The target is the tail component of a prophage from Enterobacteriaceae.

Target sequence: MVFRAGEQEQTPPEGFESSGSETVLGTEVKYDTPITRAITSANIDRLRFTFGVQALVETTSKGDRNPSEVRLLVQIQRNGGWVTEKDITIKGKTTSQYLASVVVGNLPPRPFNIRMRRMTPDSTTDQLQNKTLWSSYTEIIDVKQCYPNTALGRRAGGLGAVRQPAGEP

Starting nanobody, numbered sequentially along the chain: QVQLQESGGGLVQAGGSLRLSCAGSGRISSLLSVAWFRQAPGKEREFVSSIAIRGGGTVYRDSVKGRFTIARDNAANAVYLQMNSLKPEDTAVYYCAAEYYRTPDTYWGQGTQVTVSS

All structures here are computed rather than measured, as is every verdict on whether a mutation helps or harms binding.

Does Glu99Trp, in the binder's CDR3 loop, favour binding or disfavour it?

Prediction: It strongly disfavours it. In the starting design, our template, Glu99 forms salt bridges with target Arg115 and Arg117. The mutant cannot be placed reliably on the target, plausibly because a bulky, neutral ring offers no negative charge to this pair of arginines.

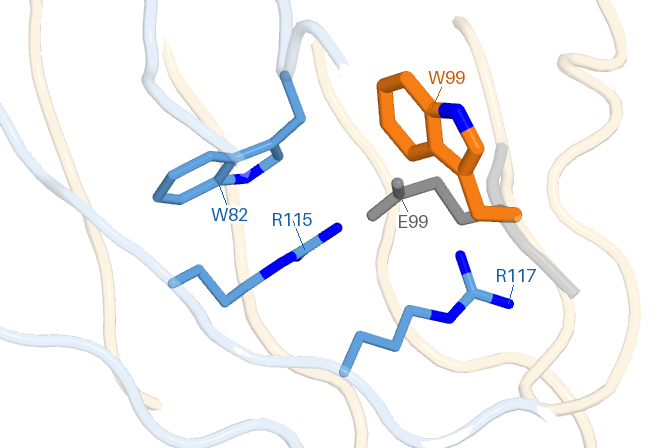
Glu99Trp, with the old side chain in gray, the new one in orange, and target Trp82, Arg115 and Arg117 in blue. Dashes in these pictures mark polar contacts in a single prediction; only those that persist from model to model count as bonds in the text.

Is the Glu99Leu version a better binder than the template?

Prediction: No, it is a far poorer binder. Leucine is much smaller than tryptophan, yet the salt-bridged arrangement again gives way to an uncertain one. That points to the missing carboxylate, more than bulk, as the shared problem.

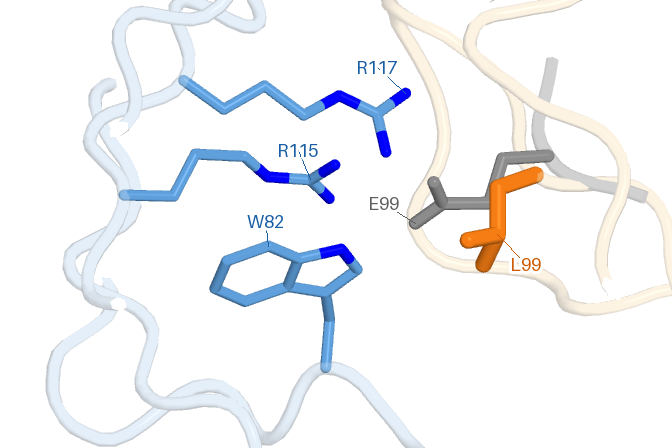
Glu99Leu beside target Trp82, Arg115 and Arg117.

Would Pro104Glu, further along CDR3, compromise the binder's hold on the target?

Prediction: Yes, it likely would. Pro104 only grazes target Arg71, Leu73, Arg117 and Met119, and despite those arginines, glutamate yields no dependable complex. Such light contacts explain little, though proline's rigid ring may help shape the loop.

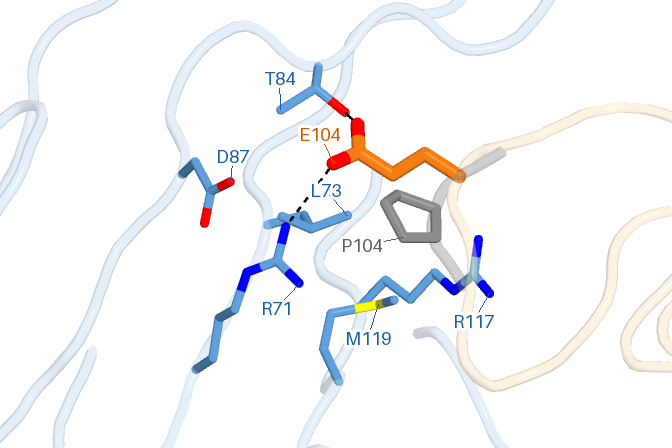
Pro104Glu with nearby target residues, including Arg71, Leu73, Arg117 and Met119.

Is the Glu99Asp mutant a stronger binder than the template?

Prediction: No, weaker. Aspartate keeps the charge that pairs with target Arg115 and Arg117, but no clear binding mode emerges. It is one methylene shorter than glutamate, so reach appears to matter as well as charge.

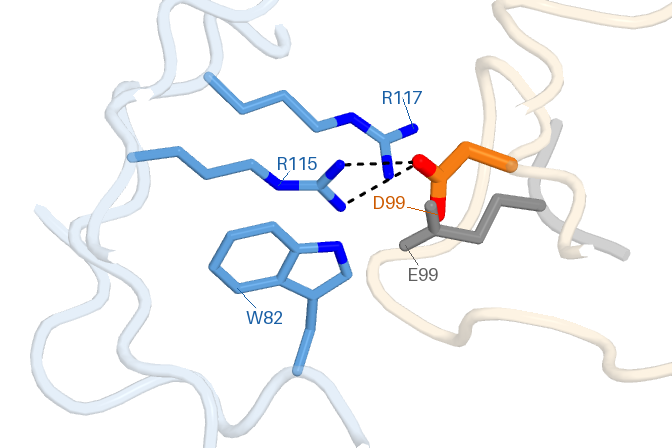
Glu99Asp beside target Trp82, Arg115 and Arg117.

Does Ala52Phe, in CDR2, favour binding or disfavour it?

Prediction: It favours it. Alanine has no consistent partner, whereas phenylalanine rests against target Pro34. Aromatic faces pair well with proline rings, which probably accounts for the gain. Meanwhile, target Asp32 loses its salt bridge to binder Arg54 and gains a hydrogen bond from binder Tyr101. This mutant becomes the template.

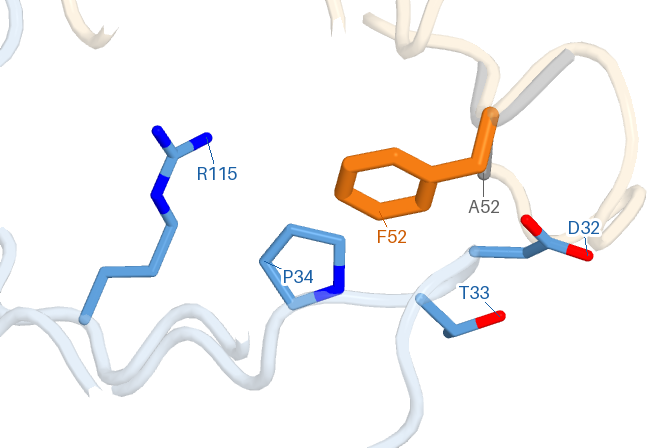
Ala52Phe with target Asp32, Thr33, Pro34 and Arg115.

Does Tyr101Phe, in CDR3, make a better binder than this new template?

Prediction: No, a much poorer one. Tyr101 lies against target Tyr31 and Asp32, hydrogen-bonds to that aspartate, and makes a backbone hydrogen bond with target Arg117. Phenylalanine lacks only the hydroxyl, yet the binder's placement becomes uncertain, suggesting that the bond to the aspartate matters.

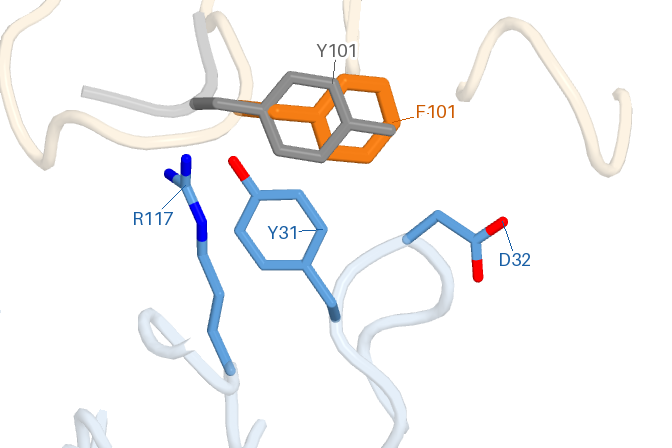
Tyr101Phe beside target Tyr31, Asp32 and Arg117.

Would Tyr101Ile loosen the binder's hold?

Prediction: Yes, probably. Isoleucine retains the packing against target Tyr31 and the backbone bond with Arg117, but gives up both contacts with target Asp32. Binder Arg54 recovers its salt bridge to that aspartate, apparently without making up the difference.

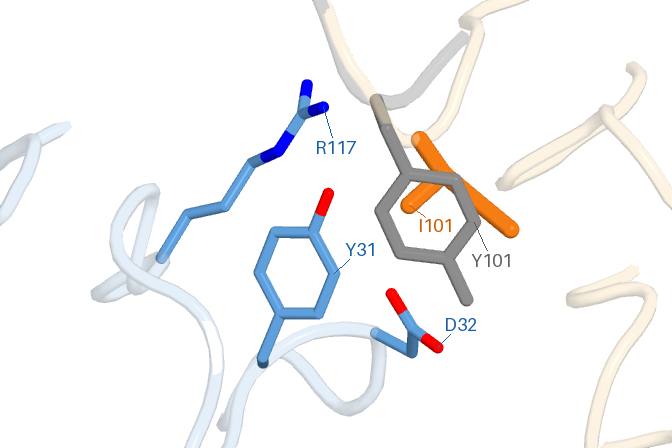
Tyr101Ile beside target Tyr31, Asp32 and Arg117.

Is a mutant combining Phe52His in CDR2 with Glu99Leu in CDR3 a stronger binder than the template?

Prediction: No, far weaker. The ring on target Pro34 becomes more polar, the charge facing target Arg115 and Arg117 disappears, and no convincing complex remains. Glu99Leu was damaging alone and may be explanation enough, so we cannot judge histidine separately.

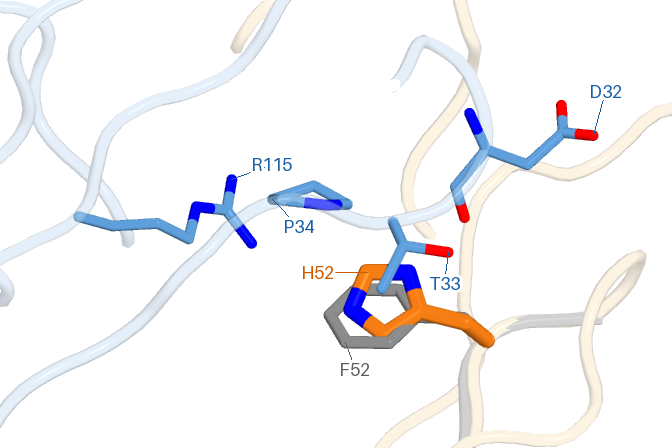
Phe52His with target Asp32, Thr33, Pro34 and Arg115.

Does Tyr101Leu favour binding or disfavour it?

Prediction: It disfavours it heavily. Leucine has neither the ring nor the hydroxyl that tyrosine presents to target Tyr31 and Asp32, and the mutant finds no well-defined position. The contacts do not explain why it suffers more than its isomer, isoleucine.

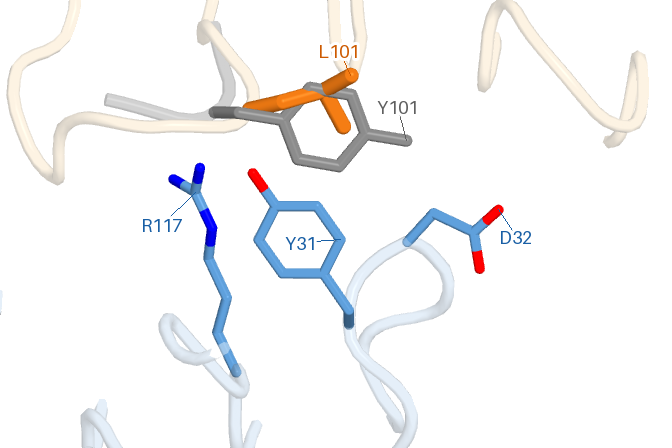
Tyr101Leu beside target Tyr31, Asp32 and Arg117.

Turning to CDR1, is the Leu32Ala version a better binder than the template?

Prediction: No, it is far poorer. Binder Leu32 nestles against target Asp32, Pro34 and Arg117, while the alanine mutant has no trustworthy fit. A lone methyl group is probably too small to span these residues.

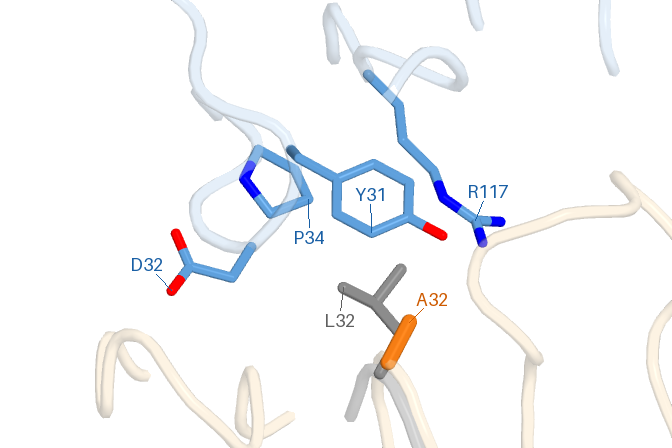
Binder Leu32Ala with target Tyr31, Asp32, Pro34 and Arg117.

Would Arg54Trp in CDR2, together with Thr103Ile in CDR3, compromise the hold?

Prediction: Yes, severely. In the template, Arg54 leans on target Asp32 and Thr103 has a backbone hydrogen bond with target Arg117. With both polar side chains made hydrophobic, the binding geometry is unresolved. Tryptophan may suit the acidic neighbour poorly, or isoleucine may disturb CDR3, but the pair leaves the cause open.

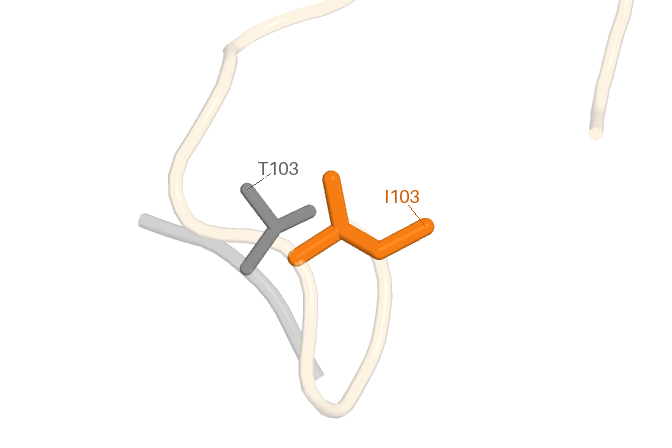
Thr103Ile, with no target residue near enough to be drawn.

Is the Tyr101Arg mutant a stronger binder than the template?

Prediction: No, weaker. Arginine still touches target Tyr31 and Asp32, and both it and binder Arg54 now form salt bridges with that aspartate. However, tyrosine's hydrogen bond is gone, as is the backbone bond with target Arg117. Complementary charge seems an incomplete substitute for the fit of tyrosine.

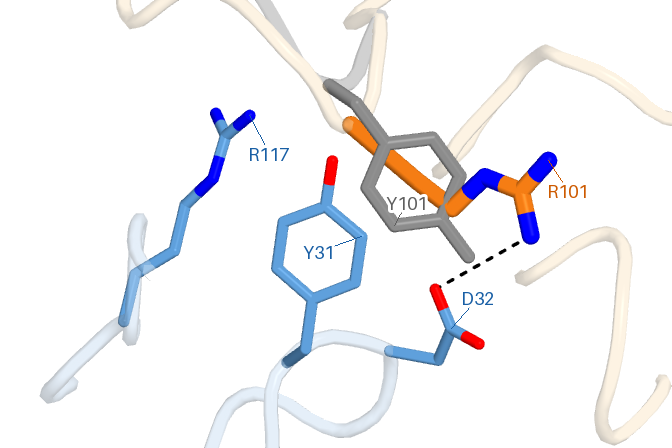
Tyr101Arg beside target Tyr31, Asp32 and Arg117.

Do Leu32Phe in CDR1 and Arg54Ser in CDR2 together favour binding or disfavour it?

Prediction: They disfavour it sharply. Both original residues contact target Asp32, with the leucine also reaching Pro34 and Arg117, and the double mutant cannot be positioned with any assurance. Serine may be too short, or phenylalanine may sit awkwardly; neither is tested alone.

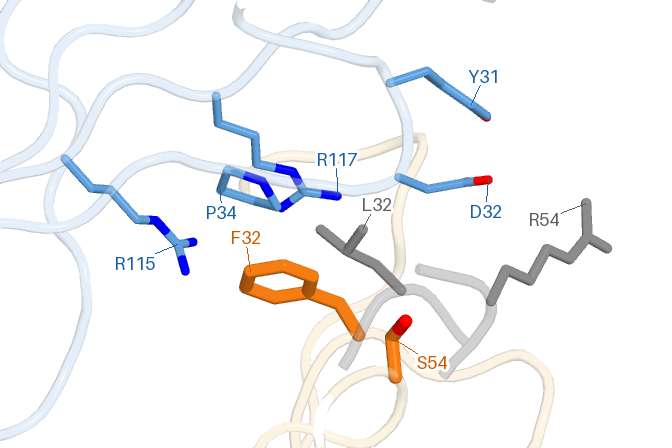
Binder Leu32Phe and Arg54Ser with target Tyr31, Asp32, Pro34, Arg115 and Arg117.

Is the version with Gly57Val in CDR2 and Tyr100Thr in CDR3 a better binder than the template?

Prediction: Yes, it is the better binder. Glycine makes no lasting contact, but valine meets target Thr33, whose methyl group suits a small hydrophobic partner. Binder position 100 keeps its backbone hydrogen bond with target Arg117, which needs no aromatic ring. The added packing is a plausible cause, although the credit cannot be divided. Both mutations join Phe52 in the template.

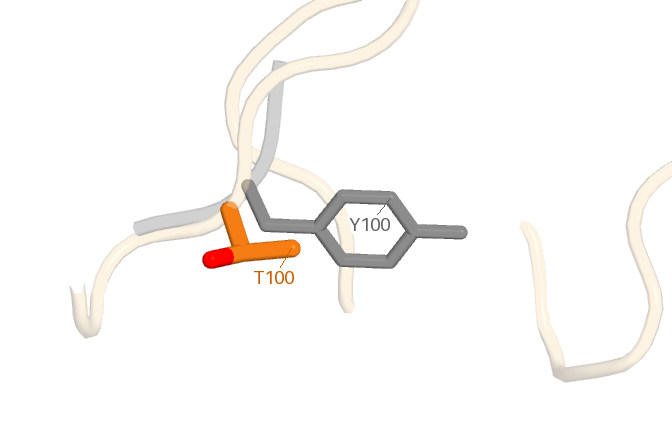
Tyr100Thr, with no target residue close enough to appear.

Would Leu32Tyr, in CDR1, compromise the hold of this template?

Prediction: Unlikely; the hold would probably tighten. Tyrosine contacts target Asp32, Pro34 and Arg117, just as leucine does, while binder Thr103 loses its backbone bond with that arginine. The contacts alone do not explain the gain, but a broad ring with a polar tip may cover this partly charged patch better. The template takes on Tyr32.

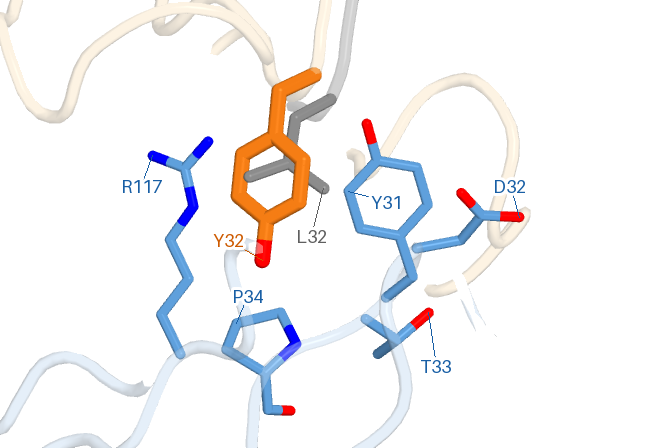
Binder Leu32Tyr with target Tyr31, Asp32, Thr33, Pro34 and Arg117.

Does Glu99Asp give a stronger binder when made in the updated template?

Prediction: No, a far weaker one. Glu99 still bridges target Arg115 and Arg117, and shortening it again leaves the complex ill defined. The gains elsewhere do not seem to relieve the need for glutamate's reach, so Glu99 stays.

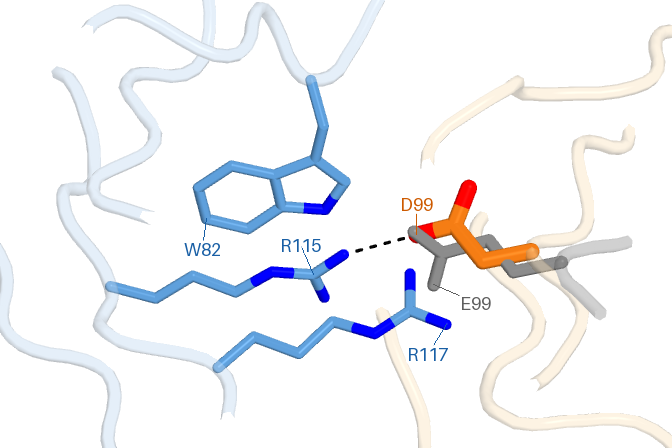
Glu99Asp with target Trp82, Arg115 and Arg117.

The best design overall carries Leu32Tyr, Ala52Phe, Gly57Val and Tyr100Thr. It is predicted to bind far better than the starting nanobody, and its interface is modelled with confidence.

Final sequence: QVQLQESGGGLVQAGGSLRLSCAGSGRISSLYSVAWFRQAPGKEREFVSSIFIRGGVTVYRDSVKGRFTIARDNAANAVYLQMNSLKPEDTAVYYCAAETYRTPDTYWGQGTQVTVSS

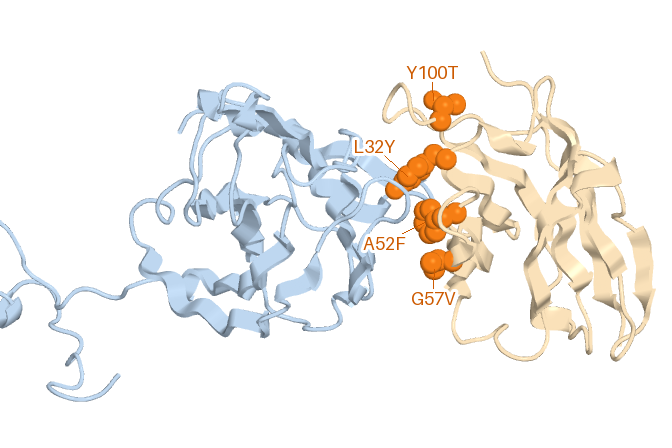
The whole final complex, with the target in pale blue, the binder in pale orange and the side chains that differ from the start as orange spheres.

So what does this target want from a binder? In CDR3, the predictions favour glutamate at 99, with the charge and length to meet target Arg115 and Arg117, and tyrosine at 101, packing against target Tyr31 and Asp32 and hydrogen-bonding to the latter. Binder position 100 contributes a backbone bond with target Arg117, whether it holds tyrosine or threonine.

Along the target loop from Asp32 to Pro34, they favour side chains large enough to make contact: binder Tyr32 across Asp32, Pro34 and nearby Arg117, and binder Phe52 on Pro34. Binder Val57 on target Thr33 and binder Arg54 on target Asp32 fit this picture, though both are tested only in double mutants. At the rest of the interface, binder Pro104 lies against target Leu73, and the unmutated framework residues Phe37 and Arg45 meet target Gly80, with Arg45 adding a hydrogen bond between backbones.

The predictions argue against neutralising or shortening Glu99, exchanging Tyr101 for a nonpolar residue or arginine, shrinking binder position 32 to alanine, and putting glutamate at 104. They favour keeping the polar anchors in CDR3 and building up the packing around them from CDR1 and CDR2.